The target is a MerR family transcriptional regulator from Gammaproteobacteria, which may be shown here as a single domain.

Target sequence: MQTAKLDEIITGILEEDERFSLGDLCRACCLPAEQLLEMVDEGIIEPLDYQQTTTAWQFAGNSVVRVRTVIRLQQDLGINLAGAALAVELLDEIKVLRGSLRRGEHDH

The binder is an antibody Fv, with its heavy chain marked H: and its light chain L:, and each chain is numbered sequentially from its first residue.

Starting design: VH: QVQLLESGGGLVQPGGSLRLSCAASGFTVKAGLISWVRQAPGKGLEWVSGIQGKKGDIYYADSVKGRFTISRDNSKNTLYLQMNSLRAEDTAVYYCARAKIIEPPQYALFYWGQGTLVTVSS VL: QSVLTQPPSASGTPGQRVTISCSGSSSLLGRSAVSWYQQLPGTAPKLLIYKNNERASGVPDRFSGSKSGTSASLAISGLQSEDEADYYCSAYDDSLNVFVFGGGTKLTVL

Predicted structure:
Amino acid sequence: MQTAKLDEIITGILEEDERFSLGDLCRACCLPAEQLLEMVDEGIIEPLDYQQTTTAWQFAGNSVVRVRTVIRLQQDLGINLAGAALAVELLDEIKVLRGSLRRGEHDH
Amino acid sequence: QVQLLESGGGLVQPGGSLRLSCAASGFTVKAGLISWVRQAPGKGLEWVSGIQGKKGDIYYADSVKGRFTISRDNSKNTLYLQMNSLRAEDTAVYYCARAKIIEPPQYALFYWGQGTLVTVSS
Amino acid sequence: QSVLTQPPSASGTPGQRVTISCSGSSSLLGRSAVSWYQQLPGTAPKLLIYKNNERASGVPDRFSGSKSGTSASLAISGLQSEDEADYYCSAYDDSLNVFVFGGGTKLTVL
């Protein structure tokens, strides 16, 4: 249980240490900046620090995966951006709940 | 479709308190930048306060710092403005407004409610 | 602290072209995009122009905006009686994370 918990914490720290500019996300996702900015307004991705205003915003490394998931949901299911945003939030919650269940199974 | 509906305005004496509400639909108050903007009778627009992102970063105009508190209830999709130590100069129509990014780090206020009137008078 | 300055009034006759100016500091307008809001009598403000010259959805093309240095302008060509309103310039101050509004311009259509 402690080893699995520690691994999840370490993985979270490494993902948060990676930083991508908006331009990096545009290139990685093959999307125009306007679409990515709509995803920021919907809470799908967020800059690490909104208050850093004299330089370009920076995004966590998992932002690429979140954007690609949203695009796939829109293309495969034909849902609008707000629906895709809700879906990725629910997927995040499922991951957290499954992680808690794995830790509970290892607590003997 | 984005809609914003303010409520909670009314008449209050100087030194009093009032809480404004802004019920939002068509977007979540948990994301983006949502602000309060006020307009005193016969006067111009004055930005008051905003709350930004899932982290909930909060900003205030100097004229209201320490007296007003912005907050939100994500389960009700509602933005609040708690106004304490009210003064005559706080008399205004209070608008709820949603910003959108136009080019980082720049914003514009794309959606506005119809406003709620707060009158501070003895 | 940051100030946007507009003339308090402007006027024109139907069909004319009217401009409304907005000036600010280099630390605000020199760095930030300008937006314009229209407020018809008794109504909430409405976004008219953003990013200096981009029209919001549903705004007729007779409305246009420009910015040069620390000065911005809203132009209304083919003036109509329904254009009678208050007009506000605005910018987001990204160093303070606040919106700044001009004092507003009351446009009268004669």
């Amino acid at each position: 249980m402690q080893t699995a918990k520690l691994d999840e914490i370490i993985t979270g720290i490494l993902e948060e240490d990676e930083r991508f500019s908006l331009g990096d996300l545009c290139r990685a996702c093959c999307l125009p900046a306007e679409q990515l900015l709509e995803m920021v307004d919907e809470g799908i991705i967020e800059p690490l620090d909104y208050q850093q205003t004299t330089t370009a915003w920076q995004f966590a490394g998992n932002s690429v995966v979140r954007v690609r998931t949203v695009i796939r949901l829109q293309q495969d299911l034909g849902i609008n951006l707000a629906g895709a945003a809700l879906a990725v939030e629910l997927l995040d919650e499922i991951k957290v709940l499954r992680g808690s269940l794995r830790r509970g199974e290892h607590d003997h | 479709q984005v809609q914003l509906l303010e409520s909670g305005g009314g008449l209050v004496q100087p030194g009093g308190s009032l809480r404004l509400s802004c019920a939002a639909s068509g977007f979540t108050v948990k994301a983006g930048l949502i602000s309060w903007v006020r307009q005193a009778p016969g006067k111009g627009l004055e930005w008051v306060s905003g709350i930004q992102g899932k982290k909930g970063d909060i900003y205030y105009a100097d004229s209201v710092k320490g007296r007003f508190t912005i907050s939100r209830d994500n389960s009700k999709n509602t933005l609040y403005l708690q106004m304490n130590s009210l003064r005559a100069e706080d008399t205004a129509v209070y608008y709820c407004a949603r910003a959108k990014i136009i080019e980082p780090p720049q914003y514009a206020l794309f959606y506005w409610g119809q406003g709620t009137l707060v009158t501070v008078s003895s | 602290q940051s100030v946007l300055t507009q003339p308090p009034s402007a006027s024109g006759t139907p069909g004319q072209r009217v401009t409304i100016s907005c000036s600010g500091s280099s630390s605000l307008l020199g760095r930030s995009a300008v937006s314009w809001y229209q407020q018809l009598p008794g109504t909430a403000p409405k976004l008219l122009i953003y990013k200096n010259n981009e029209r919001a959805s549903g705004v007729p093309d007779r409305f246009s905006g420009s910015k040069s240095g620390t000065s911005a302008s809203l132009a209304i060509s083919g003036l109509q009686s329904e254009d009678e309103a208050d007009y506000y310039c605005s910018a987001y101050d990204d160093s303070l994370n606040v919106f700044v509004f001009g004092g507003g311009t009351k446009l009268t259509v004669l």

Every structure and every effect on binding described here is a computed prediction, not a laboratory measurement.

## H:Tyr107Ile

The first mutant replaces a tyrosine near the end of CDR-H3, the third heavy-chain loop. In the starting design, H:Tyr107 lays its aromatic ring against the target's Trp57. Isoleucine is also hydrophobic, but it has no ring and no hydroxyl group.

Computed binding goes down sharply, and the mutation is dropped. The model no longer places this mutant reliably on the target, so there are no new contacts to read. A likely reason is that isoleucine cannot replace what an aromatic, partly polar side chain offers beside a tryptophan.

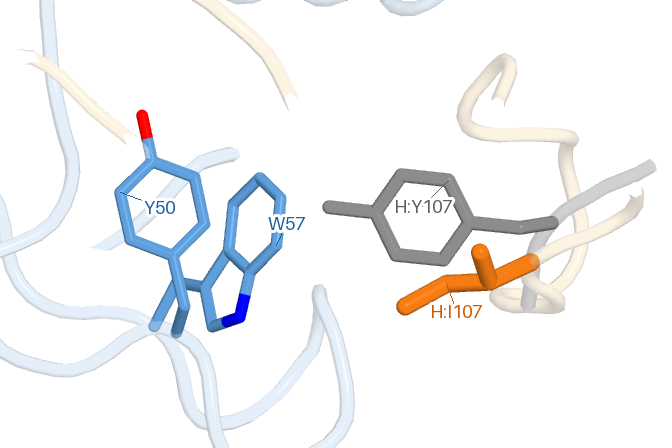
Close-up of H:Tyr107Ile, with the old side chain in gray, the new one in orange, and target residues Tyr50 and Trp57 in blue. Here and below, any dashes link polar atoms that lie close in one sampled model; the text counts only contacts that most of the models share.

## H:Gln52Ala

H:Gln52 sits in CDR-H2, where its side chain rests against the target's Tyr50. Alanine keeps only a single methyl group of that side chain.

This mutant also fares far worse: computed binding drops steeply, and H:Gln52 stays. Once again the predicted placement is too uncertain to show what alanine touches. The probable cause is size, since alanine is too short to cover Tyr50 as glutamine does.

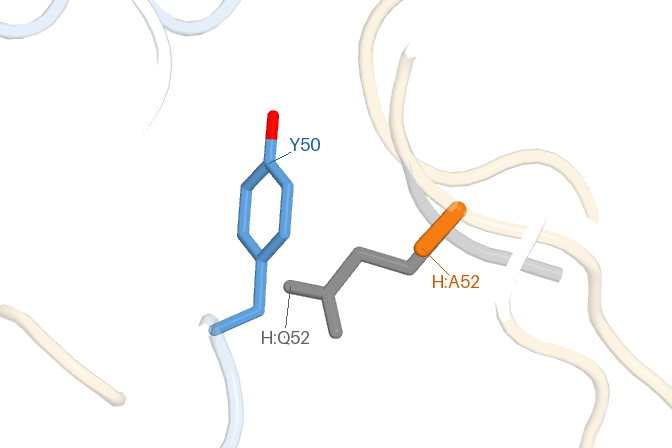
Close-up of H:Gln52Ala beside target residue Tyr50.

## H:Gly53Ala

The next residue along CDR-H2 is a glycine, which has no side chain and makes only slight contact with the target's Glu46 and Tyr50. The mutation to alanine adds one methyl group.

Computed binding goes down, though less dramatically than in the two mutants before, and the glycine is kept. The new methyl does find a partner, packing against Tyr50. Elsewhere, however, H:Lys100 in CDR-H3 loses its packing against the target's Asp41. Perhaps even a small addition is too much bulk here, costing more than the extra contact returns.

## H:Pro104Tyr

H:Pro104, in CDR-H3, is part of the greasy center of the interface. It packs against the target's Leu22, Leu37 and Trp57. Tyrosine is larger and brings both a ring and a hydroxyl.

Computed binding stays about where it was. With no gain to justify a change, the best design so far keeps its proline. The contacts themselves change considerably: tyrosine still packs on Trp57 but adds Ala56, and its side chain hydrogen-bonds to the backbone of Thr55, while the contacts with Leu22 and Leu37 disappear. It looks like a trade in which new polar and aromatic contacts roughly pay for lost hydrophobic ones.

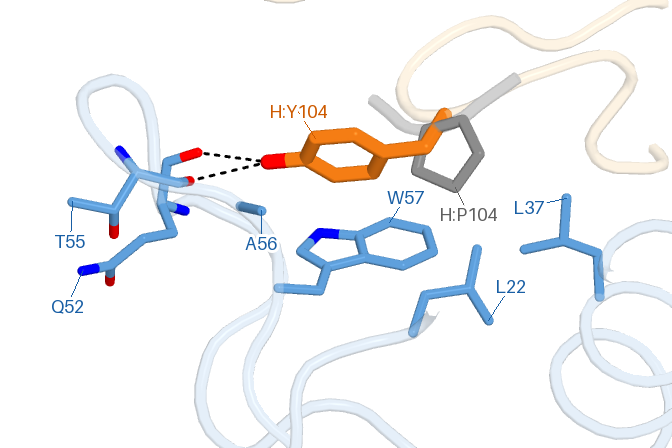
Close-up of H:Pro104Tyr with target residues Leu22, Leu37, Gln52, Thr55, Ala56 and Trp57.

## H:Gly32Pro

H:Gly32 lies in CDR-H1, just grazing the target's Val40 and Asp41. Proline adds a compact ring and makes the backbone far less flexible.

The result is a plain loss: computed binding goes down, and the mutation is not carried forward. Yet the proline itself packs on Val40, Asp41 and Tyr50, and there are gains nearby, including a hydrogen bond from L:Asn97 to the target's Gln51. Against these, H:Ala31 loses its contact with Glu42, H:Lys54 its packing on Gly43, and H:Ile101 its packing on Leu37. The added bulk may push neighboring residues out of good positions.

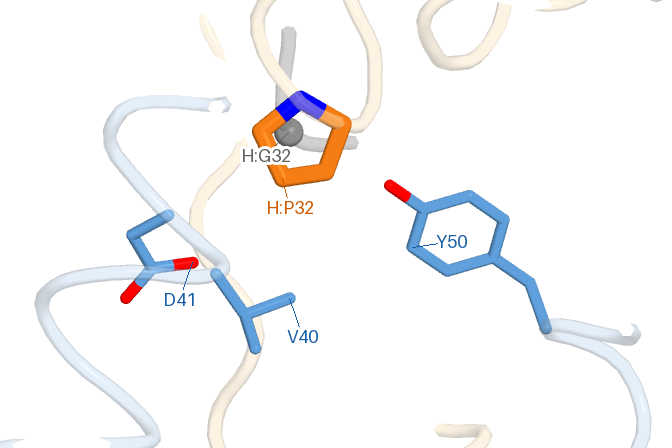
Close-up of H:Gly32Pro with target residues Val40, Asp41 and Tyr50.

## H:Tyr107Trp

This mutant returns to H:Tyr107 and its packing against the target's Trp57. Tryptophan, unlike isoleucine, keeps an aromatic side chain, but it is larger than tyrosine and lacks the phenol hydroxyl.

Computed binding again falls a long way, so tyrosine remains. No dependable placement comes out of the model, and the new contacts cannot be described. Taken with the isoleucine mutant, this suggests that a ring alone is not enough and that tyrosine's size and polarity matter too.

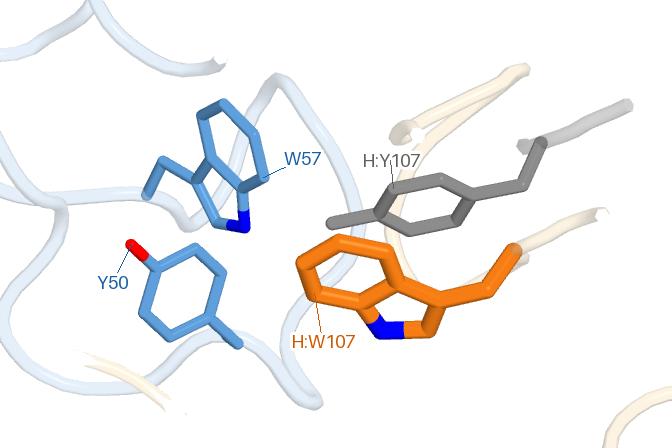
Close-up of H:Tyr107Trp with target residues Tyr50 and Trp57.

## H:Ala31Ser/H:Asp57Thr/L:Arg31Tyr

Three mutations arrive together. H:Ala31 in CDR-H1 packs on the target's Glu42. H:Asp57 in CDR-H2 lightly touches Tyr50 and Gln51, and L:Arg31 in CDR-L1 lightly touches Thr54.

Together they make computed binding go down, and all three are dropped. Serine keeps the contact with Glu42 and adds a side-chain hydrogen bond to the backbone of Asp41. Threonine packs on Gln51, but the light-chain tyrosine makes no lasting contact. H:Pro105 also gains packing on Thr54, while H:Arg98 loses its salt bridge with Glu42. That lost charge pairing may contribute to the decline, but the mutant cannot show which of the three mutations is responsible.

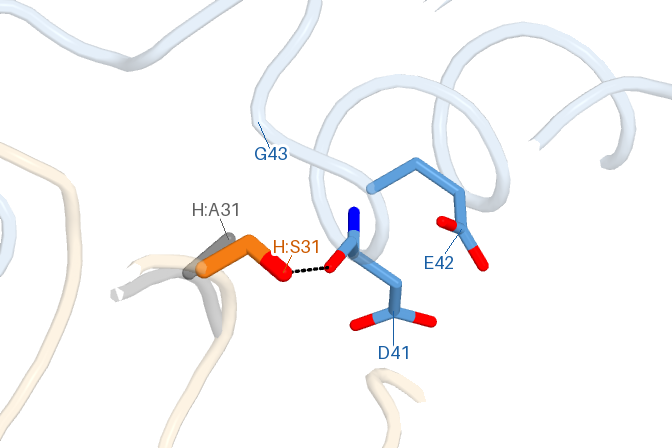
Close-up of H:Ala31Ser with target residues Asp41, Glu42 and Gly43.

## H:Gln52Arg/H:Lys100Arg/H:Ile102Val

This mutant combines one mutation in CDR-H2 with two in CDR-H3. H:Gln52 packs on the target's Tyr50, H:Lys100 packs on Asp41, and H:Ile102 has no steady contact with the target.

Here computed binding goes up, and the triple mutant becomes the best design so far. Its direct contacts hardly differ: H:Arg52 still packs on Tyr50, H:Arg100 still packs on Asp41, and H:Val102 still touches nothing steadily. These contacts do not explain the gain. Arginine's positive charge does suit the acidic surroundings of position 100, but lysine is positive as well, and the three mutations are not separated here.

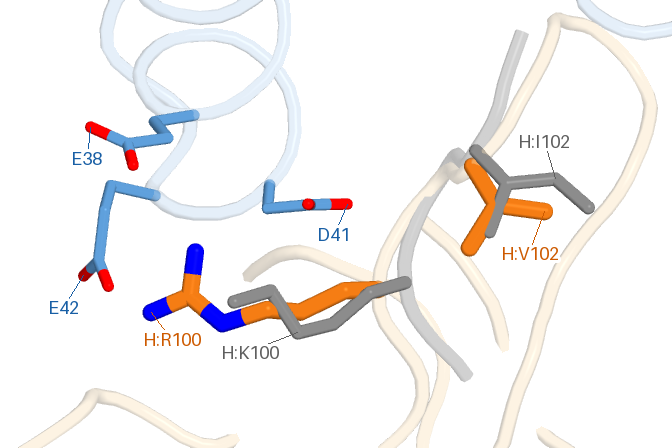
Close-up of H:Lys100Arg and H:Ile102Val with target residues Glu38, Asp41 and Glu42.

## H:Tyr107Pro

In the new best design so far, H:Tyr107 is modeled a little differently, making only light contact with the target's Asp41 and Tyr50. Proline is smaller and rigid, with neither an aromatic ring nor a hydroxyl.

Computed binding goes down, and tyrosine is retained. Proline has no steady contact with the target, and a backbone-to-backbone hydrogen bond between H:Gly32 and Asp41 is lost as well. As with isoleucine, the missing aromatic and polar character is a reasonable explanation.

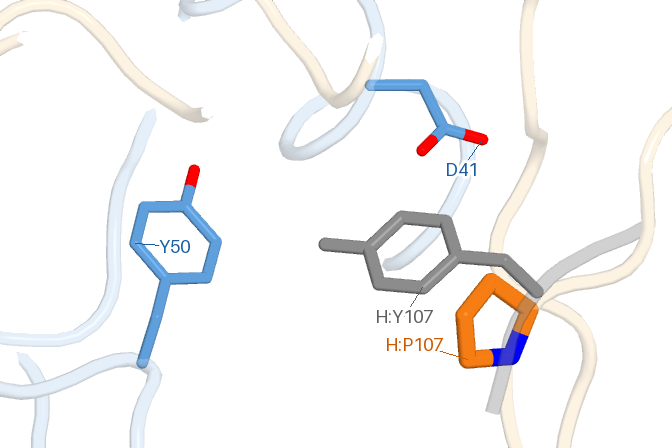
Close-up of H:Tyr107Pro with target residues Asp41 and Tyr50.

## H:Pro105Trp

H:Pro105 is a compact CDR-H3 residue that packs on the target's Thr53. Tryptophan, the largest of the natural side chains, offers much more surface.

The mutant suffers a large drop in computed binding and is set aside. This happens even though the tryptophan packs on four target residues: Tyr50, Gln51, Gln52 and Trp57. More contact clearly does not guarantee a better prediction. Such a bulky side chain may need more room than this part of the interface can give without strain.

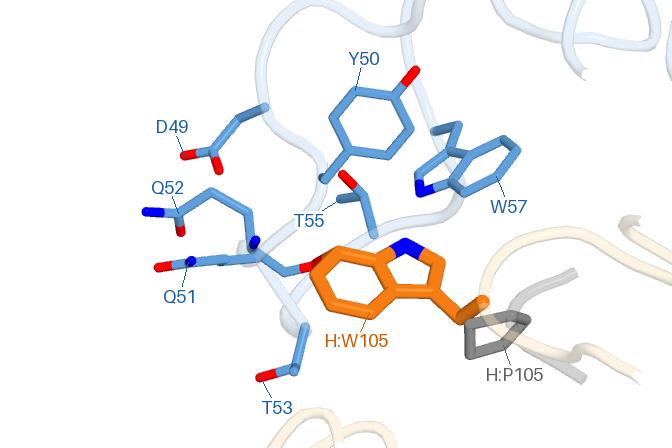
Close-up of H:Pro105Trp with target residues Asp49, Tyr50, Gln51, Gln52, Thr53, Thr55 and Trp57.

## H:Tyr59Pro

H:Tyr59 is at the far end of CDR-H2, where it lightly touches the target's Gln51. Proline removes both its ring and its hydroxyl.

Losing this tyrosine sends computed binding far down, and the best design so far is unchanged. Proline makes no steady contact. The damage also reaches other residues: H:Gly32 loses its backbone hydrogen bond with Asp41, and H:Lys54 loses both its side-chain hydrogen bond to the backbone of Gly43 and its packing there. Tyrosine's size and mixed polar and aromatic character probably help this edge of the interface more than its light contact suggests.

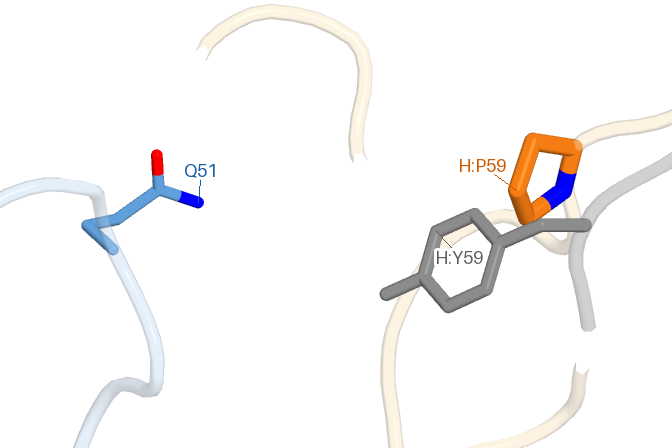
Close-up of H:Tyr59Pro with target residue Gln51.

## H:Ala31Leu

H:Ala31, in CDR-H1, packs its small methyl group against the target's Glu42. Leucine is a longer and greasier replacement.

Computed binding goes down by a large margin, so alanine stays. The model offers no reliable placement from which to read leucine's contacts. A bulky hydrophobic group is probably a poor match for a spot beside a charged glutamate.

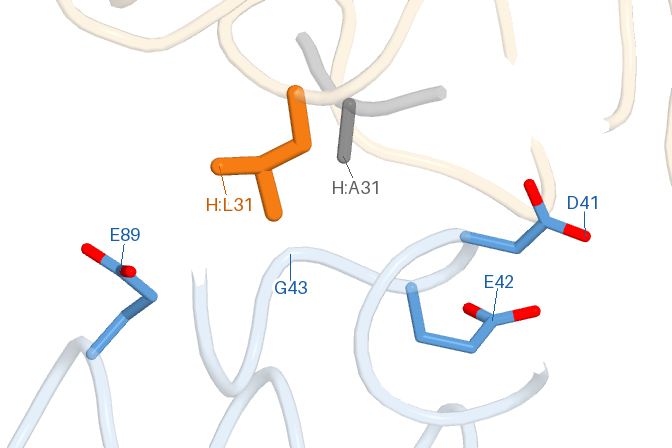
Close-up of H:Ala31Leu with target residues Asp41, Glu42, Gly43 and Glu89.

## H:Thr28Asn

At the outer side of CDR-H1, H:Thr28 only brushes the target's Glu42. Asparagine is another small, polar, uncharged residue.

The change leaves computed binding essentially level, and threonine is kept. Asparagine makes an equally faint contact, now with Ala82. The likely reason for the indifference is that one small polar side chain replaces another where little contact is made.

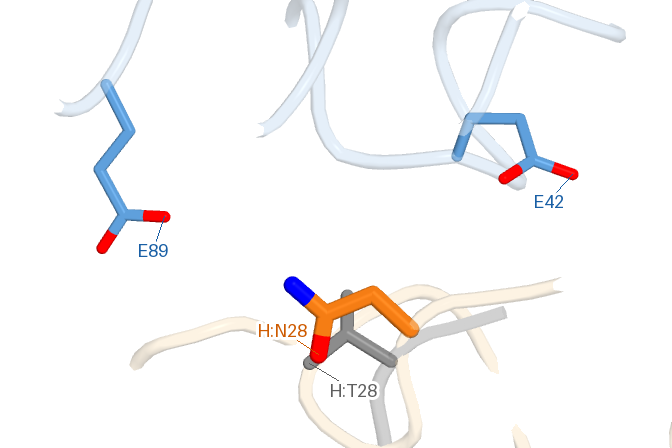
Close-up of H:Thr28Asn with target residues Glu42 and Glu89.

## H:Gly26Leu

H:Gly26 is also on the margin of the interface, with a faint contact to the target's Ala82. Leucine adds a sizable hydrophobic side chain.

Even so, computed binding is about the same as before, and the mutation is not adopted. Leucine still only grazes Ala82. Its extra hydrophobic surface apparently finds no useful partner on the target.

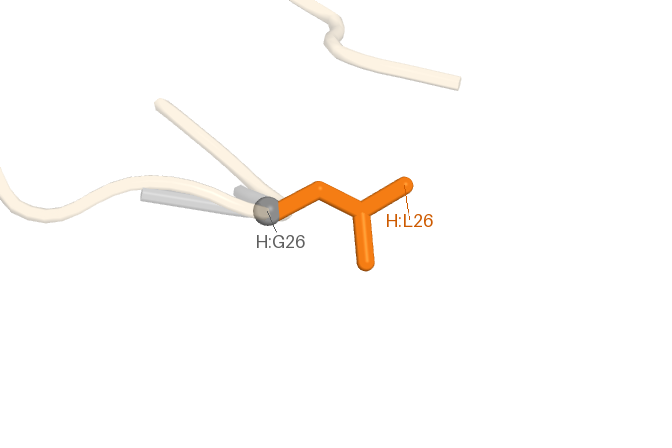
Close-up of H:Gly26Leu, with no target residue close enough to be drawn.

## H:Ile101Val

H:Ile101 is at the heart of CDR-H3. It packs on the target's Leu37, Val40, Asp41 and Trp57, while its backbone hydrogen-bonds to Asp41. Valine is also hydrophobic, but one carbon smaller.

Computed binding goes up, and H:Val101 joins the best design so far. Valine keeps its packing on Leu37 and Trp57, along with the backbone hydrogen bond, but gives up the contacts with Val40 and Asp41. Meanwhile, H:Pro105 gains packing on Trp57. A slightly smaller side chain may fit this hydrophobic spot with less crowding.

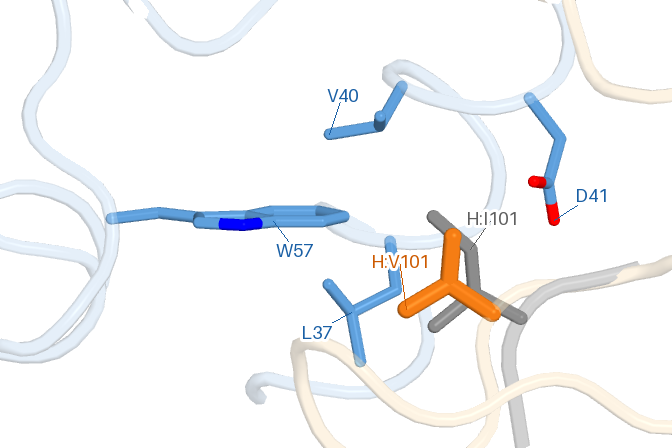
Close-up of H:Ile101Val with target residues Leu37, Val40, Asp41 and Trp57.

## H:Gly32Tyr/H:Arg98His/H:Arg100Lys

All three positions in this mutant face acidic residues of the target. H:Gly32 makes a backbone-to-backbone hydrogen bond with Asp41. H:Arg98 hydrogen-bonds to the backbone of Asp41 and forms a salt bridge with Glu42. H:Arg100 packs on Asp41 and forms salt bridges with both Glu38 and Asp41.

Computed binding goes down heavily, and none of the three mutations is kept. With no trustworthy placement, the new contacts remain unknown. Weaker positive charge could be part of the cause, because histidine is mostly neutral at ordinary pH, but the bulky tyrosine changes at the same time and the effects cannot be divided.

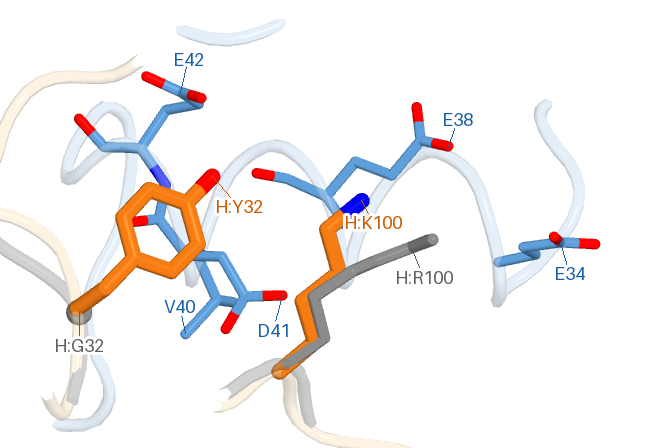
Close-up of H:Arg100Lys and H:Gly32Tyr, laid onto the earlier design's pose, with target residues Glu34, Glu38, Val40, Asp41 and Glu42.

## H:Arg52Gln

This mutation takes position 52 back to its original glutamine. The arginine there packs on the target's Tyr50, and glutamine is shorter and uncharged.

Computed binding goes up, and H:Gln52 returns to the best design so far. Glutamine packs on Tyr50 just as arginine did. Around it, H:Tyr59 trades its hydrogen bond with Gln51 for packing, H:Val101 gains Val40, and H:Glu103 gains Ala33, while H:Pro104 loses its packing on Leu37 and Trp57. This mixed balance does not fully explain the improvement, though a neutral side chain may simply suit Tyr50 better.

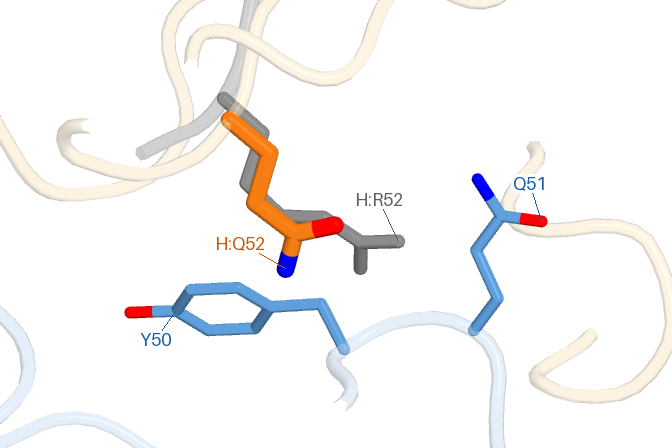
Close-up of H:Arg52Gln with target residues Tyr50 and Gln51.

## H:Thr28Lys/H:Gly53Lys/H:Val101Leu

The last mutant changes one residue in each heavy-chain loop. H:Thr28 has no steady contact, and H:Gly53 only skims the target's Glu46 and Tyr50. H:Val101 packs on Leu37, Val40 and Trp57, with its backbone hydrogen-bonded to Asp41.

Computed binding goes down a great deal, and the mutant is rejected. H:Lys28 still finds no partner, and H:Lys53 touches Glu46 and Tyr50 as lightly as glycine did. H:Leu101 keeps valine's contacts and adds packing on Asp41. H:Ala31 and H:Asp57 gain contacts too, but H:Lys54 loses its hydrogen bonds to Gly43 and Glu46 and its packing on Gly43. Bulk at neighboring position 53 may disturb H:Lys54, although the combination leaves this unproven.

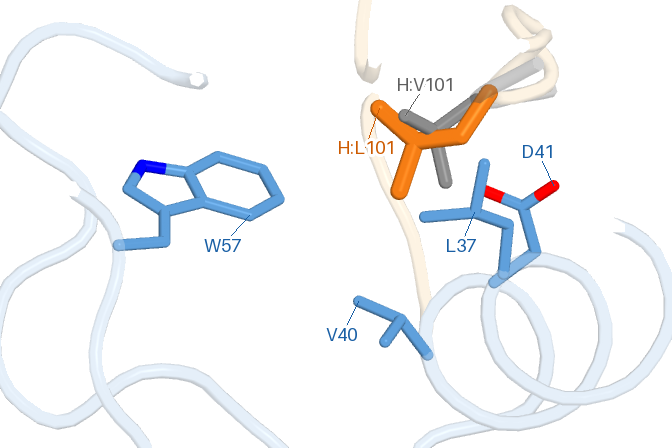
Close-up of H:Val101Leu with target residues Leu37, Val40, Asp41 and Trp57.

## The final design

The overall best is the design reached with H:Arg52Gln. Since position 52 is back to glutamine, it differs from the start by only three mutations, all in CDR-H3: H:Lys100Arg, H:Ile101Val and H:Ile102Val. Its computed binding is far above that of the starting design.

Final design: VH: QVQLLESGGGLVQPGGSLRLSCAASGFTVKAGLISWVRQAPGKGLEWVSGIQGKKGDIYYADSVKGRFTISRDNSKNTLYLQMNSLRAEDTAVYYCARARVVEPPQYALFYWGQGTLVTVSS VL: QSVLTQPPSASGTPGQRVTISCSGSSSLLGRSAVSWYQQLPGTAPKLLIYKNNERASGVPDRFSGSKSGTSASLAISGLQSEDEADYYCSAYDDSLNVFVFGGGTKLTVL

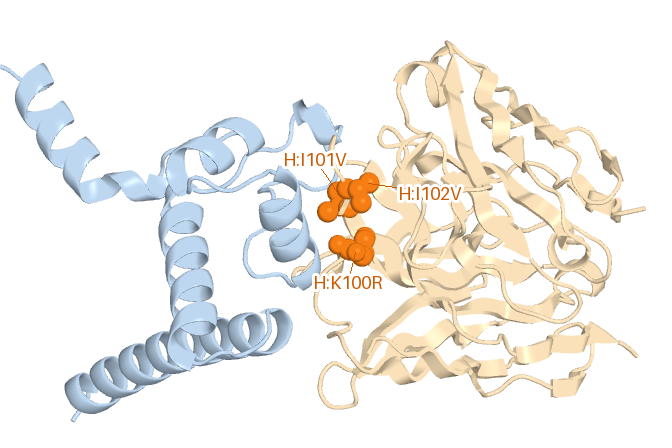
The whole final complex, with the target in pale blue, the binder in pale orange, and the side chains that differ from the start as orange spheres.

## What this target wants from a binder

The predictions favor positive charge facing the target's acidic residues. In the final model, H:Arg100 pairs with Glu38 and Asp41, while H:Lys30 and H:Lys54 pair with Glu89. H:Lys54 also holds Gly43 and Glu46, despite sitting near the like-charged Arg66. Arginine at position 100 appears in the improved designs, but its own contribution was never isolated.

Beside this charged area, Leu37, Val40 and Trp57 favor a modest hydrophobic side chain at H:101. Valine is predicted to do better than isoleucine there, and leucine appears only in a losing combination. H:Pro105 is best left compact, while H:Pro104 seems to tolerate tyrosine.

Around Tyr50 and Gln51, the predictions favor glutamine at H:52, long enough to cover Tyr50 but uncharged, and tyrosine at H:59. Tyrosine also stands out at H:107, where isoleucine, tryptophan and proline all lower computed binding.

What to avoid is mostly bulk in tight places. H:Ala31, H:Gly32 and H:Gly53 are best kept small: every larger residue tried there comes with a loss, though some of those came in combinations. H:Gly26 and H:Thr28 offer little to gain in the single changes tried. Above all, new contacts are no promise of better predicted binding, since several mutants gain them and still lose ground.